Reading a nanobody interface, mutation by mutation

The starting design is a 124-residue nanobody modelled against a DUF4177 domain-containing protein from Chloroflexota. All structures and changes in binding here come from computation, and none is measured.

Target: MTKWEYMYAKAYKEKIEEINGKDVGVFKPQGFLGGIMEGQPEVSEFLEKSGQDGWEVVGICPASEGASYWRLILKRPIS

Starting nanobody: QVQLVESGGGLVQAGDSLRVSCAGSGFTFKEYSMGWFRQAPGKEREFVASINPYFVINYADSVRGRFTISRDNAESMMYLQMNSLKPEDTAVYYCAAGQGITLSGDRLSEVNYWGQGTQVTVSS

Computed backbone of the complex, before any changes:
């Protein structure tokens, strides 16, 4: 019997912000007042890499946090 | 050729802190999920902590709140800060790398590469 594991992602517009309830990425200061967010992928990049790891999108929906927030549900078989 | 090299192990007393490090080479470090496992004599190797390319972190329940995993992708280094050490933490600690990106409940289950290990001994 095939068993499944699931991944739940939250996005704001085109950026993944959370995976399984945990914040994605880390802010790295650069220079005086600036910095970059390291490790926060665009949704398209996330889907490409997730697909390479055997994940399939099985659903998307708006998120209750407000406009432009949405969730993705992915699954893959447990081997 | 992929290499993972641990360092920083040693003998400490219960309640002490210790930091172990892992240097990675021969692969694109930032694209890999990284983790720590440990093995005490006569026991199976067990998961300790992991940090994926998106900085999503997982800990074993036995170390949560005492251990902190981190990574420095610019230096290809991973660290494990171990605070409030107990004799039960005595083990060989192994650095691990896997290409999987993220996992609910998957604590770096597909390890592609292992380090040689570093001994951590906590005396009472």

Numbering runs sequentially along each chain, with no antibody scheme. The nanobody sits mainly on its CDR2 and CDR3 loops. In CDR2, Y54 rests against the target's I19, V24, P41 and F46, while F55 lies over the target's G25, V26, E38 and G39. Beside them, V56, I57 and N58 gather around the target's K22, and framework N73 hydrogen-bonds to its E38. In CDR3, I101 leans on a target helix at K49 and S50, with a backbone hydrogen bond to D53.

Each new design is compared with the parent, meaning the best design so far.

What happens to predicted binding in the F55L design?

Result: It likely drops sharply. The nanobody's F55 covers the target's G25, V26, E38 and G39, but with leucine the model finds no reliable placement. Glycines leave the backbone exposed, and a flat ring probably lies against it better than a branched side chain.

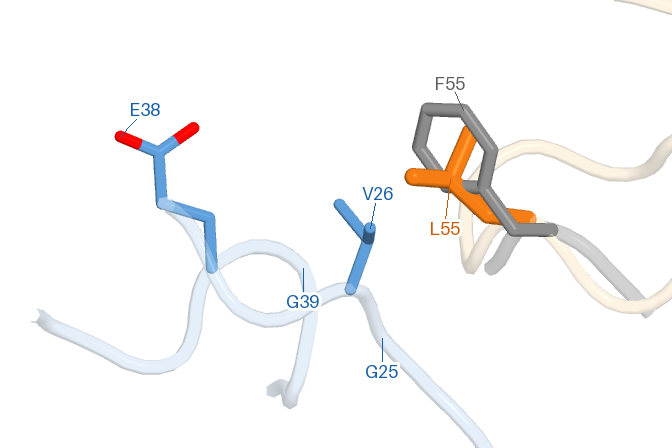
F55L near target G25, V26, E38 and G39, with the old side chain gray, the new one orange and the target's residues blue. In every panel, a dashed line is a polar contact in that particular model; the text counts only contacts that most of the models share.

Is Y54Q predicted to be favourable or unfavourable for binding?

Result: Strongly unfavourable. The nanobody's Y54 occupies a hydrophobic patch of target I19, V24, P41 and F46, and its backbone bonds to that of G25. With glutamine, the docking becomes uncertain. A flexible amide is presumably a poor substitute for a broad ring on this greasy surface.

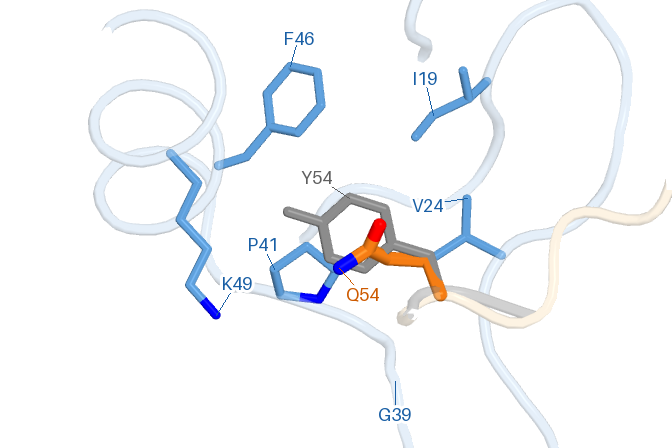
Y54Q overlaid on the parent's pose, with target I19, V24, P41 and F46.

Is the F55K design expected to retain less affinity than the parent?

Result: Yes, far less. Lysine could in principle pair with the target's E38, but no dependable complex emerges. A possible charge pair seems not to replace the ring's coverage of the target's G25, V26 and G39.

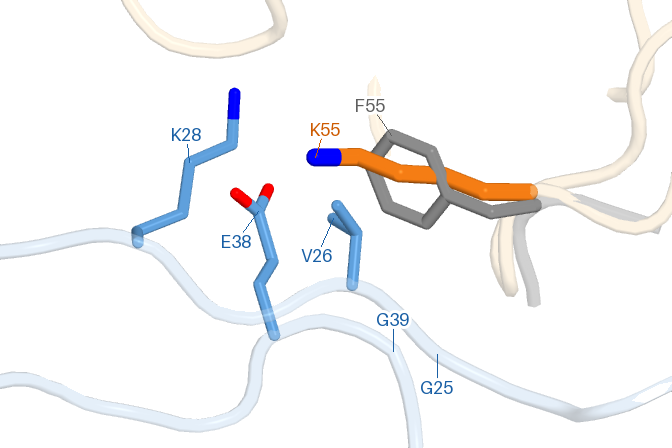
F55K overlaid on the parent's pose, with target G25, V26, K28, E38 and G39.

Do F55L and G100Q together strengthen or weaken the modelled complex?

Result: They weaken it greatly. G100 in CDR3 only grazes the target's D53, and the model cannot place the mutant well enough to show what glutamine does there. F55L is very damaging alone, so all we learn about G100Q is that it provides no rescue.

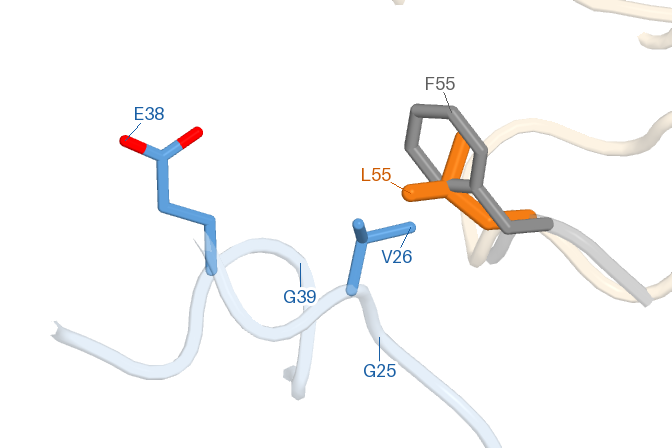
The F55L mutation of this pair, with target G25, V26, E38 and G39.

If the I101L design were made, would it be expected to lose grip on the target?

Result: No, its predicted grip tightens. Leucine keeps isoleucine's contacts with target K49 and S50 and the backbone bond to D53, and also reaches M7. Elsewhere in CDR3, Q99 gains a backbone hydrogen bond to the target's K49, T102 a hydrogen bond to its R76, and R107 a salt bridge with its E5. Shifting the side-chain branch may let the whole loop settle closer. This design becomes the parent.

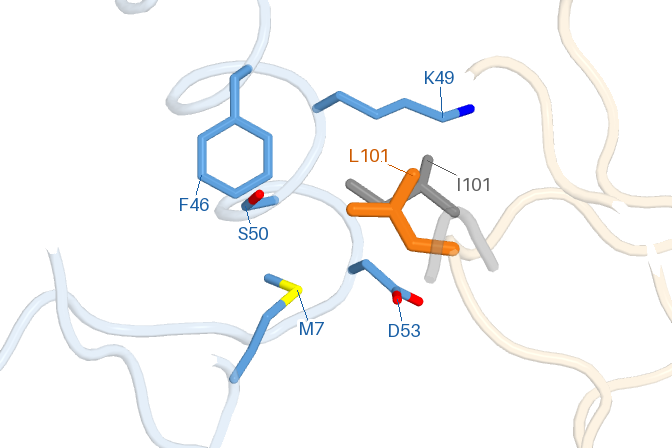
I101L with target M7, F46, K49, S50 and D53.

Is predicted binding lost with Y54I and V56L?

Result: Yes, it declines steeply. In the parent, Y54 fills its hydrophobic patch and V56 touches the target's I19 and K22. The double mutant has no trustworthy pose, although both replacements are hydrophobic. Losing the ring is a plausible cause, but the two effects cannot be separated.

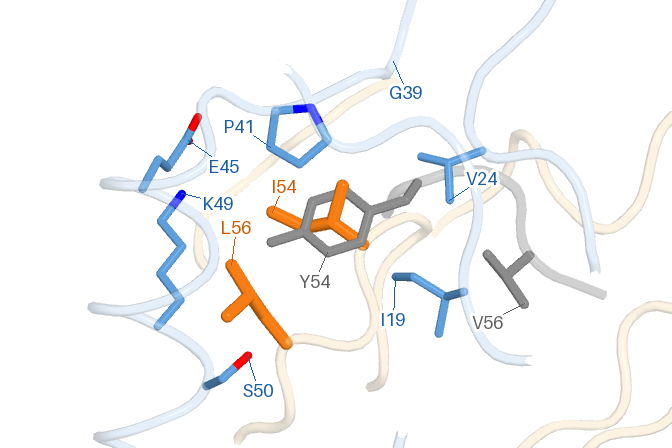
Y54I and V56L with nearby target residues including I19, V24, G39 and P41.

What happens to predicted binding in the V56Y design?

Result: It likely falls a long way. The nanobody's small V56 tucks against target I19 and K22, and with tyrosine the model no longer settles on a complex. The ring may be too bulky for this spot.

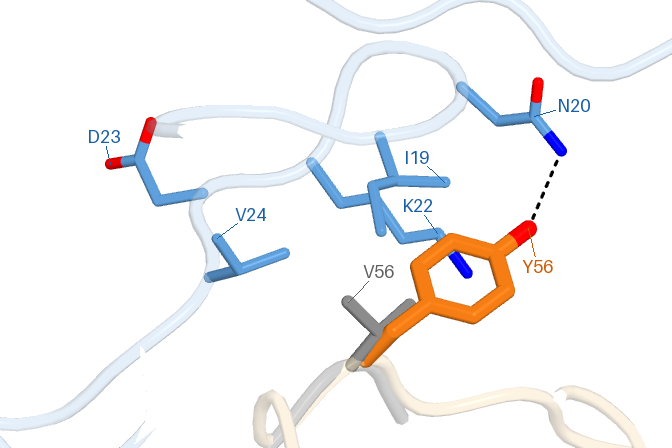
V56Y with target I19, N20, K22, D23 and V24.

Is F55W favourable or unfavourable for computed binding?

Result: Very unfavourable. Tryptophan keeps an aromatic face, yet yields no convincing arrangement against the target's G25, V26, E38 and G39. Taken with leucine and lysine, this suggests that the site needs phenylalanine's particular size as well as its flatness.

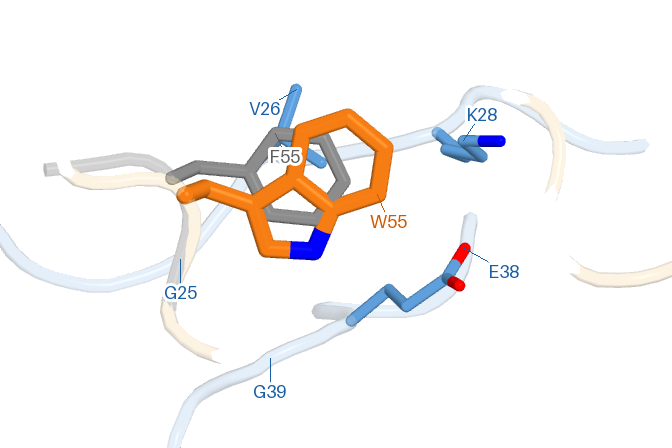
F55W with target G25, V26, K28, E38 and G39.

Is the Y54V design predicted to retain less affinity than the parent?

Result: Yes, much less, and its position on the target is uncertain. Valine is hydrophobic but probably too short to span the target's I19, V24, P41 and F46 as tyrosine does. Greasiness alone appears insufficient.

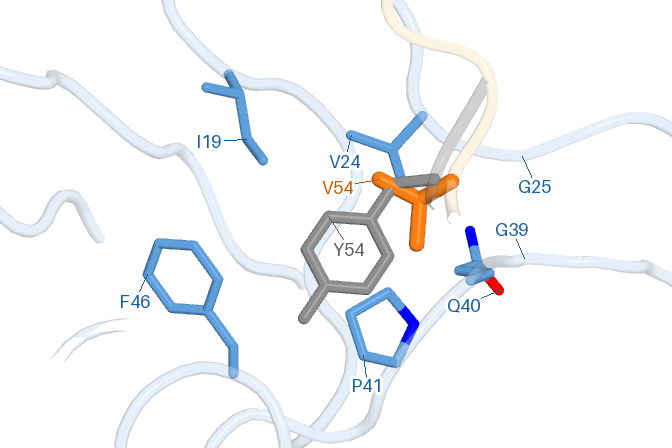
Y54V overlaid on the parent's pose, with target I19, V24, G25, P41 and F46.

Do P53L and L101I strengthen or weaken the predicted complex?

Result: They strengthen it. In CDR2, P53 only brushes the target's G39, whereas L53 rests against its K49, a residue whose long hydrocarbon stem suits leucine. The restored I101 keeps the contacts of L101 and adds target F46. The nanobody's E31 loses a backbone hydrogen bond to target K49, but its E110 escapes an unfavourable closeness to target D53.

This design becomes the parent. It differs from the start only by P53L, so that mutation helps when position 101 is isoleucine, although the separate effect of reversing I101L is unknown.

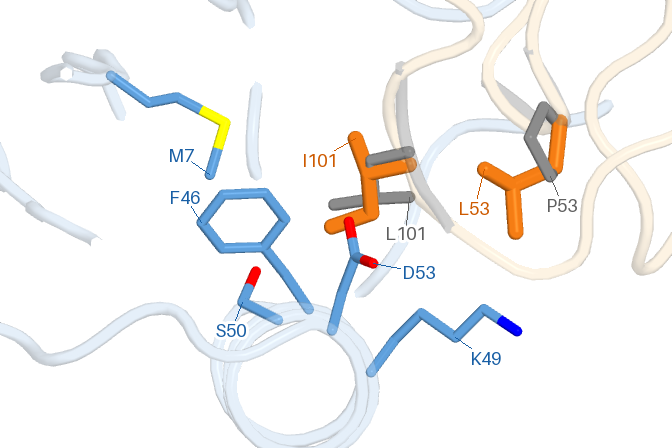
L101I and P53L with target M7, F46, K49, S50 and D53.

If the I101P design were made, would it be expected to lose grip?

Result: Yes, its modelled grip loosens greatly. Proline still touches target M7 and D53 but gives up F46, K49 and S50. The backbone hydrogen bond to D53 disappears, consistent with proline's lack of an amide hydrogen, and the nanobody's Q99 loses its bond to target K49. Both packing and backbone chemistry appear to matter here.

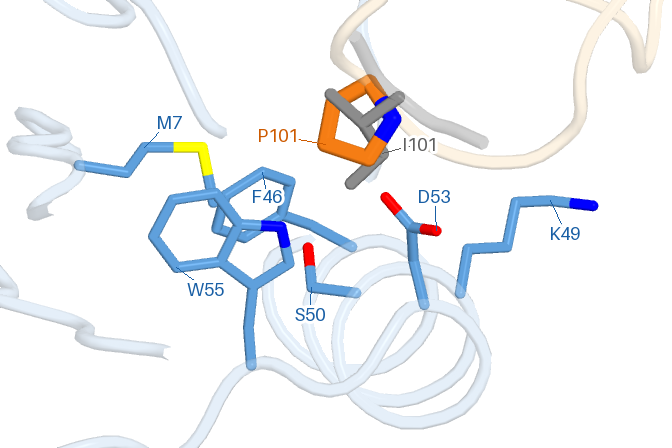
I101P with target M7, F46, K49, S50, D53 and W55.

Is predicted binding lost with N58E and G100N?

Result: Yes, binding declines. E58 turns a hydrogen bond with the target's K22 into a salt bridge, and N100 presses against the target's D53, which glycine hardly reached. However, the nanobody's Y54 loses contact with target V24, and its I101 with M7. The new polar contacts may not repay that lost packing, and neither mutation can be blamed individually.

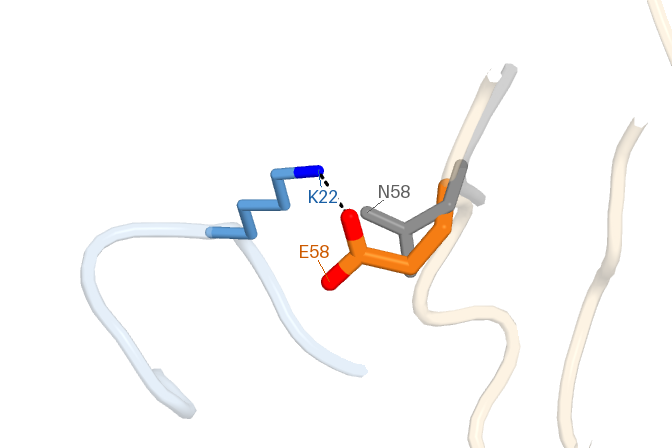
The N58E mutation of this pair, with target K22.

What happens to predicted binding in the G98R design?

Result: It likely rises sharply. G98 in CDR3 has no lasting contact with the target, while arginine reaches out to form a salt bridge with its D53. The nanobody's E31 also gains a salt bridge with target K49. These pairings seem to outweigh R98's proximity to the target's positive R76 and the loss of the hydrogen bonds from Q99 to target K49 and T102 to target R76. This design becomes the parent.

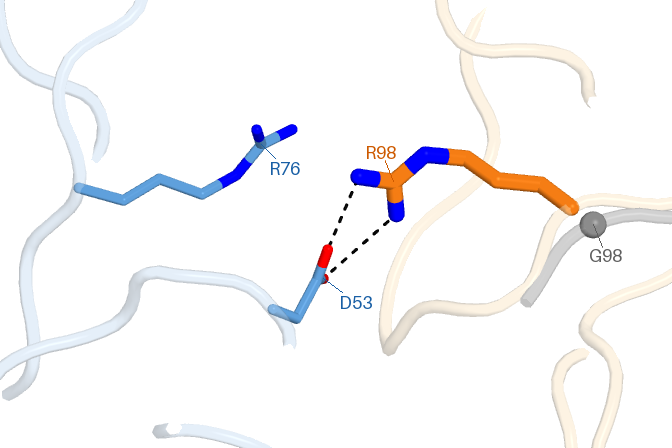
G98R with target D53 and R76.

Is Y54S expected to be favourable or unfavourable for binding?

Result: Heavily unfavourable, with no credible docking. Serine keeps a hydroxyl but has almost nothing to lay against the target's I19, V24, P41 and F46. Tyrosine's bond to target G25 uses its backbone, so the side chain's value probably lies in the ring.

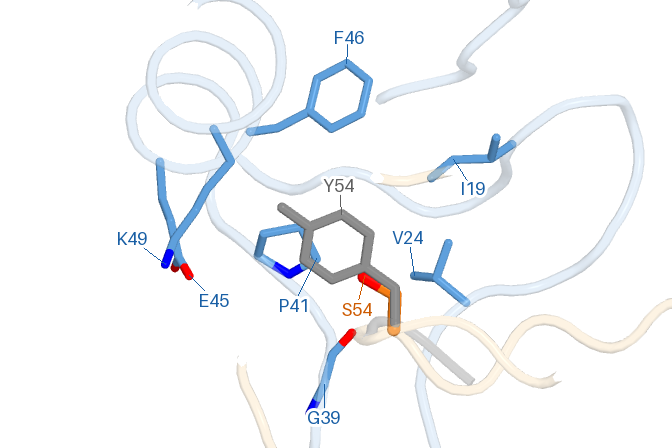
Y54S overlaid on the parent's pose, with target I19, V24, P41 and F46.

Does the I101H design retain less predicted affinity than the parent?

Result: Yes, far less. Histidine keeps the contacts with target M7, K49 and S50 and the backbone bond to D53, and even adds contact with F46 and a hydrogen bond to S50. The contacts alone don't explain the drop. One possibility is the cost of burying a polar ring where isoleucine and leucine sit comfortably.

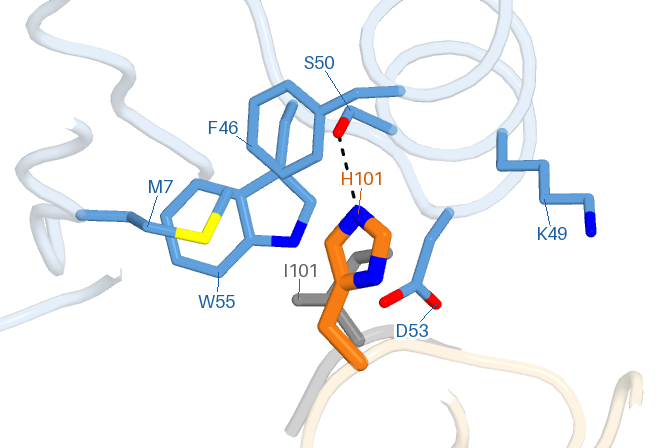
I101H with target M7, F46, K49, S50, D53 and W55.

Do Y54V and F55Y strengthen or weaken the computed complex?

Result: They weaken it severely. The parent's rings cover the target's hydrophobic patch and the surface around its G25 and G39, whereas this mutant cannot be placed with confidence. Y54V already does great harm alone, so the effect of the added hydroxyl at position 55 remains open.

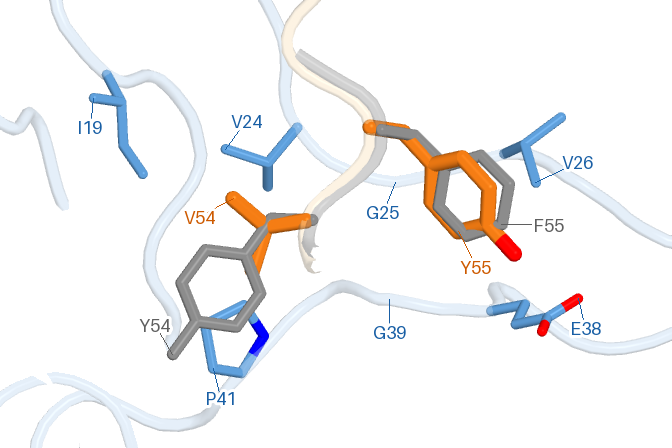
Y54V and F55Y overlaid on the parent's pose, with target I19, V24, G25, V26, E38, G39 and P41.

The best design overall carries P53L and G98R, with isoleucine back at position 101. Its predicted binding is far better than the start's, and its interface is modelled with confidence.

Final nanobody: QVQLVESGGGLVQAGDSLRVSCAGSGFTFKEYSMGWFRQAPGKEREFVASINLYFVINYADSVRGRFTISRDNAESMMYLQMNSLKPEDTAVYYCAARQGITLSGDRLSEVNYWGQGTQVTVSS

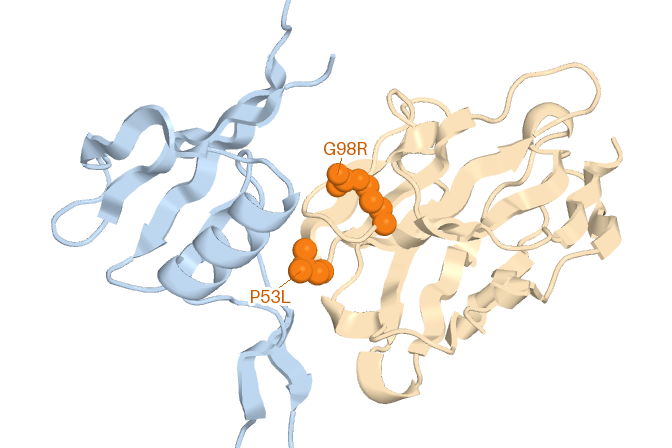
The final complex, with the target pale blue, the nanobody pale orange and the side chains that differ from the start as orange spheres.

So what does this target want? The predictions favor a CDR2 anchor of tyrosine at 54, on the target's hydrophobic patch, and phenylalanine at 55, across its G25 and G39. They favor a small V56 beside these, with I57 and N58 hydrogen-bonding to target K22. Leucine is preferred to proline at 53, though its contact with target K49 is not evident in the final model.

In CDR3, the predictions favor isoleucine or leucine at 101, with a backbone able to bond to target D53. Around these anchors they favor complementary charges: the nanobody's R98 with target D53, E31 with K49, R107 with E5, and E110 with R76. Of those, only R98 is tested by mutation.

The predictions argue against smaller, non-aromatic residues at 54, leucine, lysine or tryptophan at 55, a bulky ring at 56, and proline or histidine at 101. They also suggest caution with any new polar contact that comes at the expense of hydrophobic packing.